# Side-chain swaps in a nanobody against a YCII-related protein

The target was a YCII-related domain-containing protein from Spirosomataceae.

Target sequence: MTQYAIIANDATDENALERRTAARTEHLENIKKLKASDNFIKAAAMLNDNGDMCGSIMLMQFEDRAAFDQYLASEAYVTQNVWGEIKVQEVKVAPI

Starting nanobody, numbered sequentially along its chain: EVQLVESGGGLVQAGGSLRLSCVASGITSSNNSYAWYRQPPGNERDWVATIIRGNVLYADSVKGRFTVSRDNAKNTLYLQMNSLEPEDTATYYCWDANDKIWGQGTLVTVSS

All structures and changes in binding described here were predicted by computation, and none was confirmed by measurement.

## Trial 1

The swap p.Asn55Phe was expected to weaken binding relative to the starting design. In the binder's CDR2 loop, Asn55 had hydrogen-bonded to the backbone of Gly84 and Ile86 in a target strand. Phenylalanine lay against both residues, but its ring could not replace the amide's bonds, which probably explained the loss. Binder Tyr37 gained a hydrogen bond to target Asp69, evidently without making up the difference.

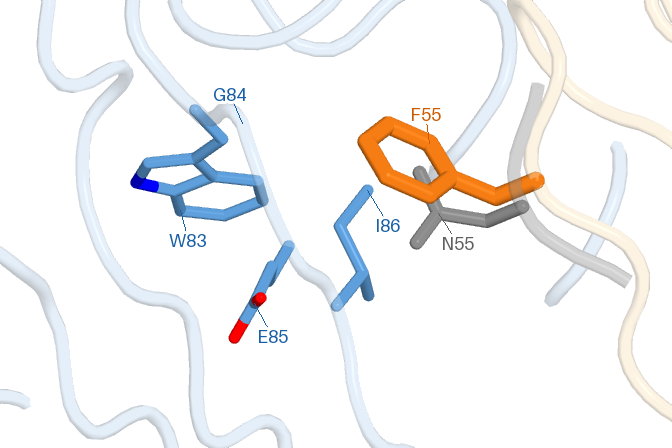
The p.Asn55Phe swap, with the old side chain gray, the new one orange, and target Trp83, Gly84, Glu85 and Ile86 blue. Only one of the repeated predictions is pictured each time, with dashes for its possible hydrogen bonds; a bond that most other predictions lack is treated as absent in the text.

## Trial 2

For p.Ser33Leu + p.Thr50Asn + p.Ile52Met + p.Ala97Phe, predicted binding went down sharply. The swaps spanned all three CDR loops. Binder Thr50 had hydrogen-bonded to target Asp69, Ala97 had rested against that same aspartate, and Ile52 had met target Leu72 and Val78. The variant could not be placed reliably on the target, and no single swap could be blamed.

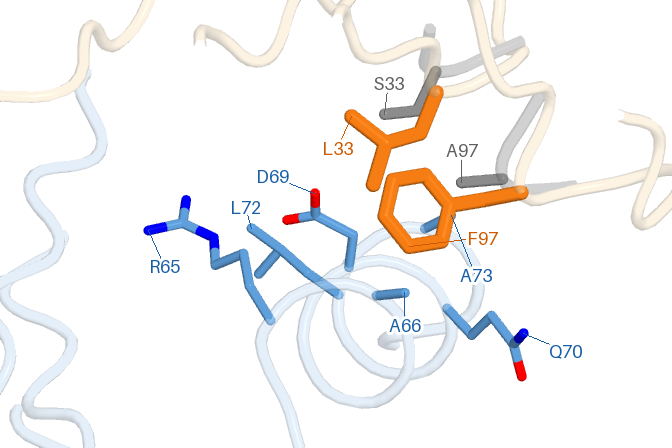
The p.Ala97Phe and p.Ser33Leu swaps, laid onto the earlier design's pose, near target Asp69, Gln70, Leu72 and Ala73.

## Trial 3

With p.Trp95Ile, the binder's modelled hold on the target tightened, and the variant became the current lead. In CDR3, Trp95 had covered Ala66, Asp69 and Gln70 on a target helix, whereas the smaller isoleucine made no lasting contact with the target. The contacts therefore did not explain the gain.

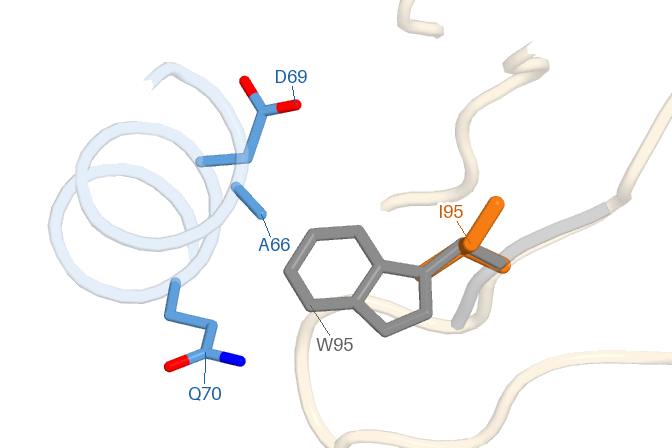
The p.Trp95Ile swap beside target Ala66, Asp69 and Gln70.

## Trial 4

According to the prediction, the p.Arg53Lys variant bound better than the current lead. In CDR2, Arg53 had touched target Val78 and Thr79 and hydrogen-bonded to Asn81 and the Val78 backbone. Lysine kept the positive charge, the Val78 packing and the Asn81 bond. Its slimmer tip may have fitted more easily where the target helix gave way to a loop. Lys53 was carried forward alongside Ile95.

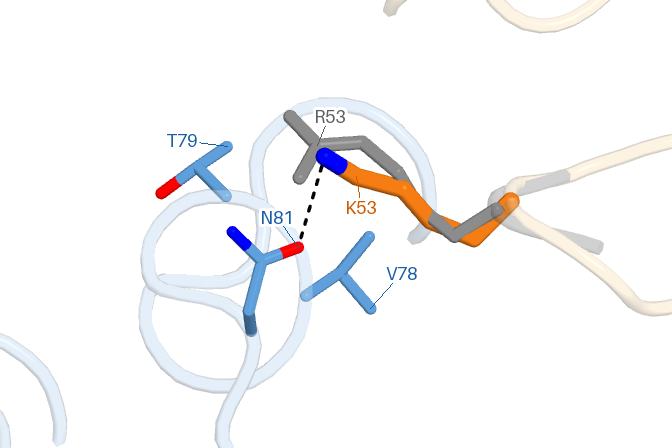
The p.Arg53Lys swap beside target Val78, Thr79 and Asn81.

## Trial 5

The combination p.Ser33Thr + p.Ile52Leu + p.Lys53Arg + p.Ala97Asp was expected to weaken binding greatly. No dependable model of the complex emerged. Because binder Ala97 had lain against target Asp69, an aspartate there may have brought two negative charges together. Reshaping binder Ile52 and undoing the favorable lysine could also have contributed.

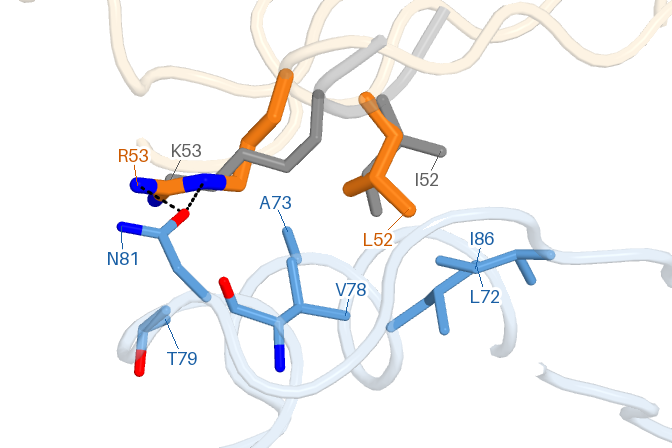
The p.Lys53Arg and p.Ile52Leu swaps near target Leu72, Val78, Thr79 and Asn81.

## Trial 6

For p.Ile52Val + p.Asn55Thr + p.Leu57Gln + p.Lys100Ile, computed binding fell steeply. Binder Val52 retained the contacts with target Leu72 and Val78, and Gln57 added hydrogen bonds to the target backbone at Ile86 and Val88. However, binder Thr55 lost the bond to target Gly84 and the contact with Glu85, while Ile100 no longer reached target Gln70. These losses may have outweighed the new bonds, although their separate effects were unresolved.

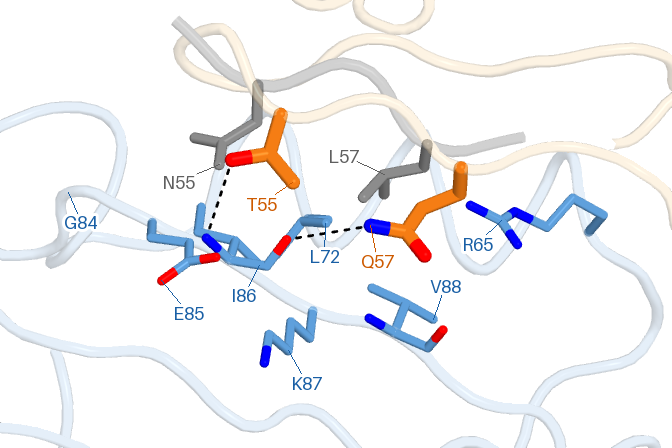
The p.Leu57Gln and p.Asn55Thr swaps along target Gly84 through Val88.

## Trial 7

With p.Ser33Lys + p.Ile52Met + p.Lys53Asn + p.Ala97Tyr, the predicted hold loosened markedly. The binder's position became uncertain, so only the old contacts offered clues. Its small Ser33 and Ala97 had faced target Ala73 and Asp69, and the larger replacements may have fitted that helix poorly. Both CDR2 residues that had touched target Val78 were changed as well.

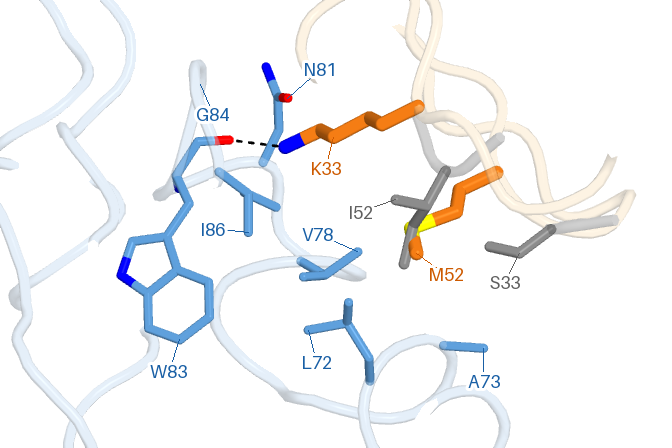
The p.Ile52Met and p.Ser33Lys swaps near target Leu72, Ala73 and Val78.

## Trial 8

According to the prediction, the p.Thr50Glu variant bound far worse than the current lead. The hydroxyl of Thr50, in CDR2, had suited target Asp69 as a hydrogen-bond partner. Glutamate lost that bond and placed its own negative charge close to the aspartate. It did form a salt bridge with target Arg65, but repulsion and the missing bond apparently cost more than the bridge returned.

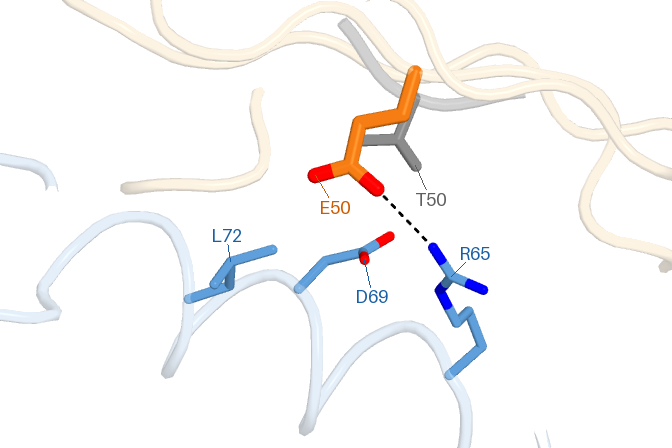
The p.Thr50Glu swap beside target Arg65, Asp69 and Leu72.

## Trial 9

The set p.Ser33Asn + p.Lys53Phe + p.Asn98Ser + p.Lys100Glu was expected to weaken binding severely. It gave no trustworthy bound arrangement. A phenylalanine side chain could not reproduce the bond from binder Lys53 to target Asn81. In CDR3, Asn98 and Lys100 had both engaged target Gln70, and the latter's charge was now reversed. Any of these changes could have mattered.

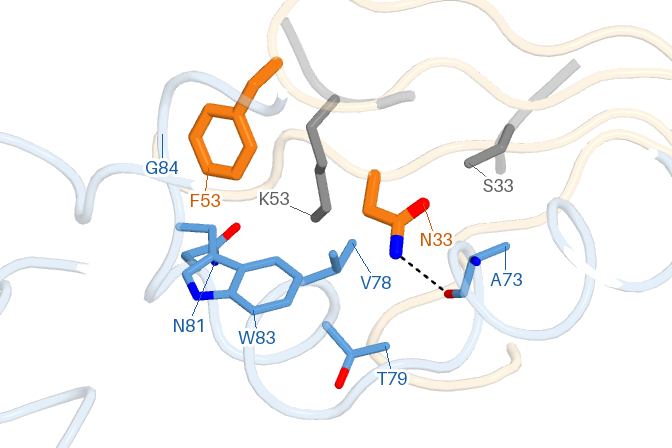
The p.Lys53Phe and p.Ser33Asn swaps near target Ala73, Val78 and Asn81.

## Trial 10

For p.Asn55Phe, now tried alongside Ile95 and Lys53, predicted binding again went down. As before, the ring touched target Gly84 and Ile86 without bonding to their backbone. Binder Ile52 also lost contact with target Val78, and binder Ala97 with target Asp69. The same outcome in two backgrounds strengthened the inference that the amide's hydrogen bonds mattered.

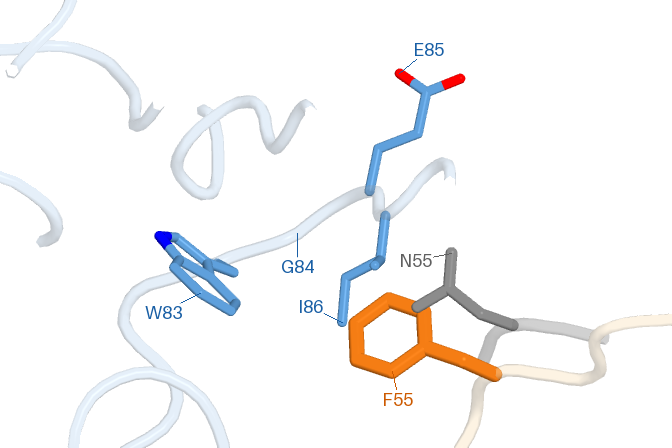
The p.Asn55Phe swap beside target Trp83 through Ile86.

## Trial 11

With p.Lys100Tyr, the modelled hold loosened. Like lysine, the CDR3 tyrosine lay against target Ala66 and Gln70, and the binder's framework Tyr37 gained contacts with target Arg65, Ala66 and Asp69. However, the backbone of binder Asn98 lost its hydrogen bond to Gln70. That bond, or lysine's positive charge near acidic target residues, may have been worth more than the added contacts.

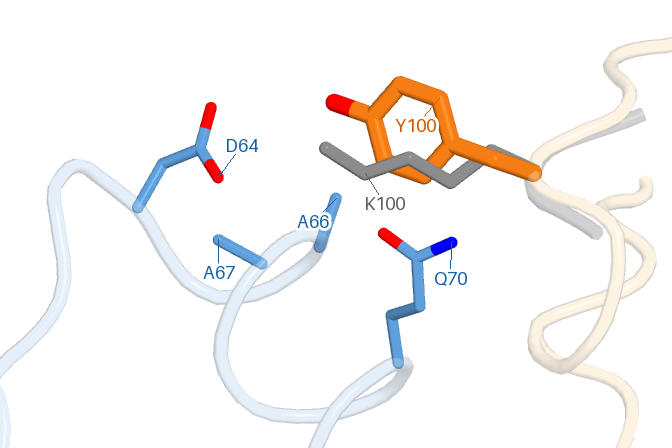
The p.Lys100Tyr swap beside target Asp64, Ala66, Ala67 and Gln70.

## Trial 12

According to the prediction, the p.Ala97Gly variant bound worse than the current lead. The methyl group of Ala97, in CDR3, had pressed against target Asp69, whereas glycine only grazed Asp69, Gln70 and Ala73. Reduced packing and a more flexible loop were plausible causes, despite a new hydrogen bond from binder Asn32 to the backbone of target Ala73.

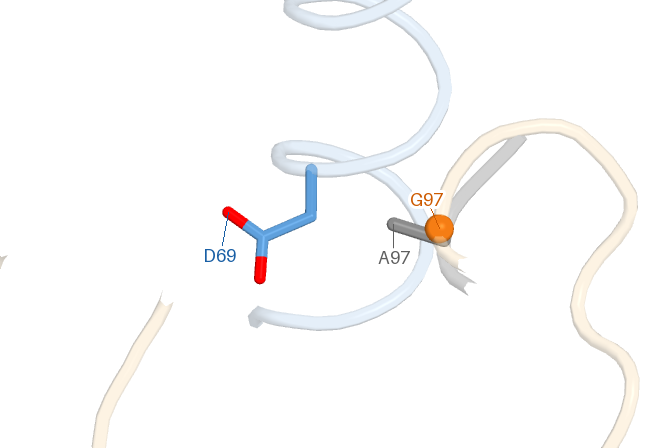
The p.Ala97Gly swap beside target Asp69.

## Trial 13

The swap p.Asp99Asn was expected to weaken binding. Asp99, in CDR3, had only brushed target Gln70, and its neutral counterpart made no persistent contact with the target. So small a change at the interface did not account for the result.

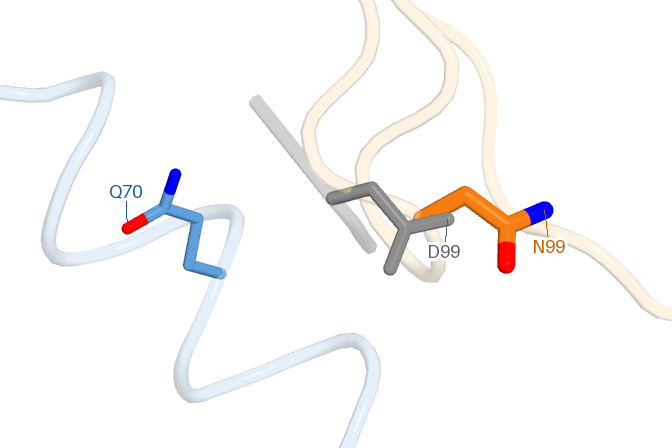
The p.Asp99Asn swap near target Gln70.

## Trial 14

For p.Asp99Ile, predicted binding stayed about the same, and the current lead kept Asp99. Isoleucine skimmed target Gln70 just as aspartate had. Since this swap also removed the negative charge, loss of charge alone was an unlikely explanation for the result with asparagine.

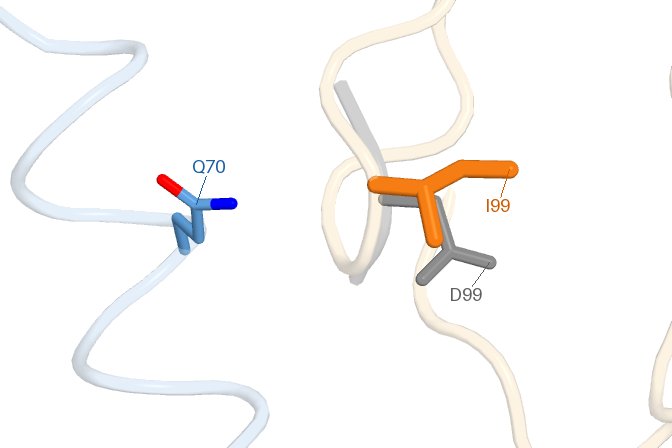
The p.Asp99Ile swap near target Gln70.

## Trial 15

With p.Asn55Asp, the computed hold loosened drastically, and the binder could not be positioned with confidence. Aspartate closely resembles asparagine in shape, but its charged side chain cannot donate hydrogen bonds. It probably failed to match the backbone of target Gly84 and Ile86, and may also have been repelled by the intervening Glu85.

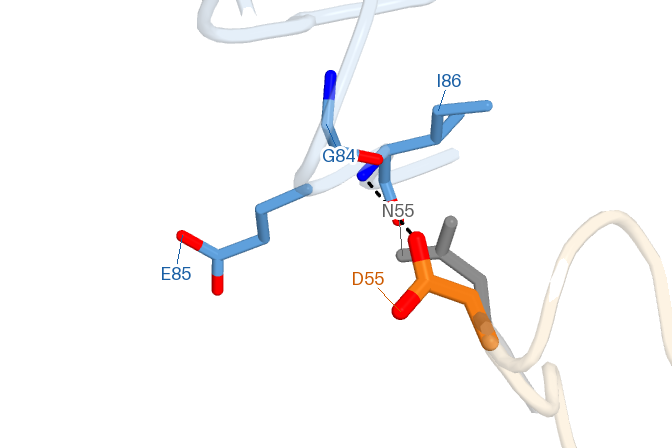
The p.Asn55Asp swap beside target Gly84, Glu85 and Ile86.

## Trial 16

According to the prediction, the p.Asn55Tyr variant bound far worse than the current lead. Its contacts could not be assigned reliably. Tyrosine can form hydrogen bonds, but its hydroxyl, at the far end of a bulky ring, was presumably ill placed to meet the target backbone as the short amide had.

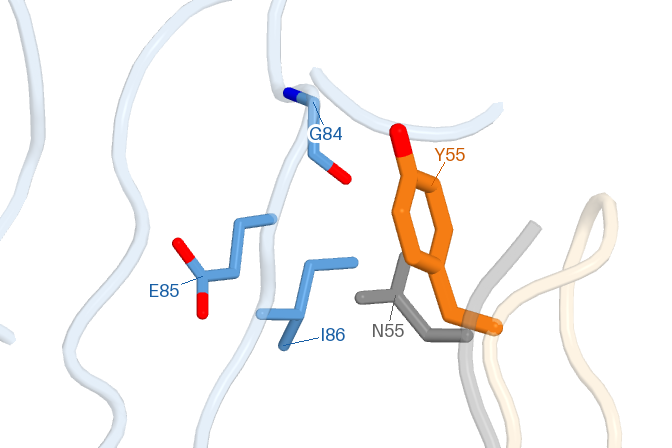
The p.Asn55Tyr swap beside target Gly84, Glu85 and Ile86.

## Trial 17

The combination p.Leu57Glu + p.Ala97Arg + p.Asp99Asn + p.Lys100Tyr was expected to weaken binding greatly, and it yielded no convincing complex. The last two swaps had each been unfavorable alone. In addition, a charged glutamate replaced the binder leucine that had rested on hydrophobic target Val88. Arginine might have paired with target Asp69, but any such benefit was hidden within the group.

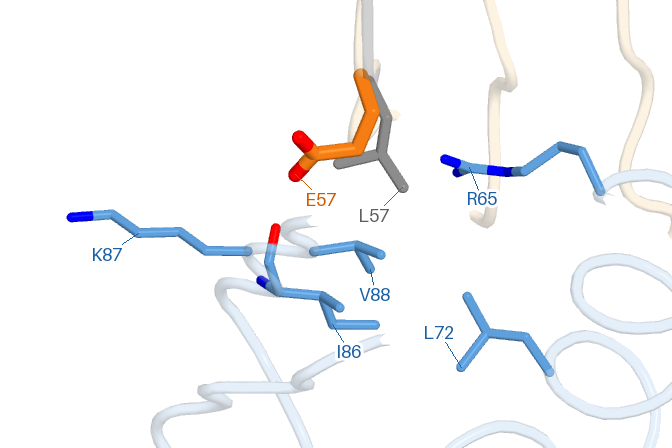
The p.Leu57Glu swap, laid onto the earlier design's pose, near target Ile86, Lys87 and Val88.

## Trial 18

For p.Thr50Ser + p.Ile52Ser + p.Lys53Arg + p.Asn55Leu, predicted binding dropped sharply, and the nanobody sat differently on the target. The serines gave up the bond to target Asp69 and the packing against Leu72 and Val78. Binder Leu55 met those two hydrophobic residues and Ile86, but made no backbone bonds. Binder Arg53 formed a salt bridge with target Asp13 while approaching the like-charged Arg19. Together, the replaced CDR2 residues appeared to have set the binder's orientation.

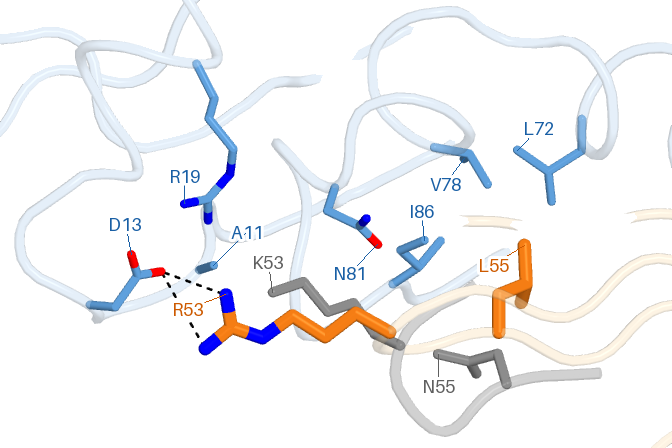
The p.Lys53Arg and p.Asn55Leu swaps, with the old binder laid onto the new pose, near target Asp13, Arg19, Leu72, Val78 and Ile86.

## Trial 19

With p.Ser33Leu + p.Gly54Arg + p.Leu57Phe + p.Ile95Trp, the predicted hold tightened, and all four swaps entered the current lead. In CDR1, Ser33 had scarcely reached target Ala73, whereas leucine lay across Asp69, Leu72 and Ala73. In CDR2, Phe57 extended the contact with target Val88 to Ile86 and Lys87, while Arg54 found no regular partner on the target. The restored Trp95 again covered target Ala66, Asp69 and Gln70.

Elsewhere, binder Lys53 gained a bond to the target's Val78 backbone, while binder Ile52, Ala97 and Asn98 lost contacts with target Leu72, Asp69 and Gln70, respectively. Broader packing over both helix and strand plausibly drove the gain, but no swap could be credited alone. Indeed, isoleucine had outperformed tryptophan at position 95 in trial 3, and Leu33 had belonged to an unfavorable set in trial 2.

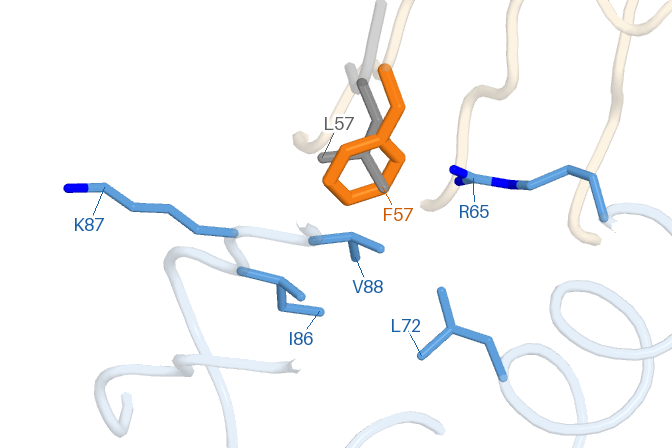
The p.Leu57Phe swap near target Ile86, Lys87 and Val88.

## The final design and what the predictions favored

The variant from trial 19 was the best overall and was predicted to bind far better than the starting nanobody. Its net changes were p.Ser33Leu + p.Arg53Lys + p.Gly54Arg + p.Leu57Phe.

Final sequence: EVQLVESGGGLVQAGGSLRLSCVASGITSSNNLYAWYRQPPGNERDWVATIIKRNVFYADSVKGRFTVSRDNAKNTLYLQMNSLEPEDTATYYCWDANDKIWGQGTLVTVSS

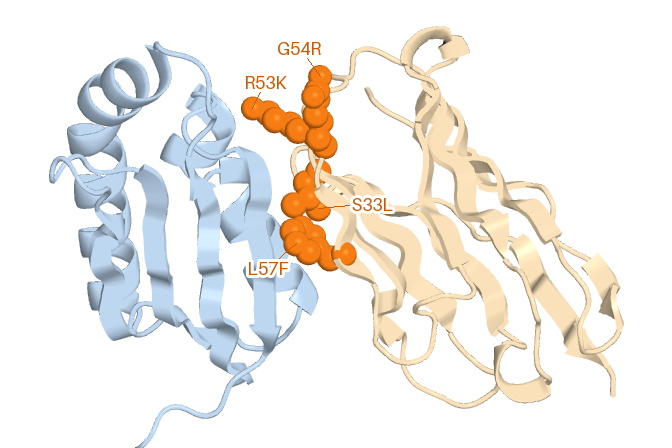
The whole final complex, with the target pale blue, the binder pale orange and the side chains that differ from the start as orange spheres.

The predictions favored a binder that spanned the target's helical surface and neighboring strand, anchored by polar CDR2 side chains. Position 55 called for asparagine's short, neutral amide to bond with the backbone of target Gly84 and Ile86. Position 50 suited threonine's hydroxyl opposite target Asp69, and position 53 suited lysine beside target Val78 and Asn81.

Around these anchors, the favored design placed hydrophobic Leu33 against target Asp69, Leu72 and Ala73, Ile52 against Val78, and aromatic Phe57 along the strand. Binder Trp95 and the framework residues Tyr37 and Trp47 met the helix between target Arg65 and Gln70, although tryptophan at 95 was not essential. In single swaps, alanine was preferred to glycine at binder position 97, lysine to tyrosine at 100, and aspartate to asparagine at 99.

The predictions argued against a negative charge at binder position 50 or 55, an aromatic ring at 55, and replacing several CDR2 anchors at once.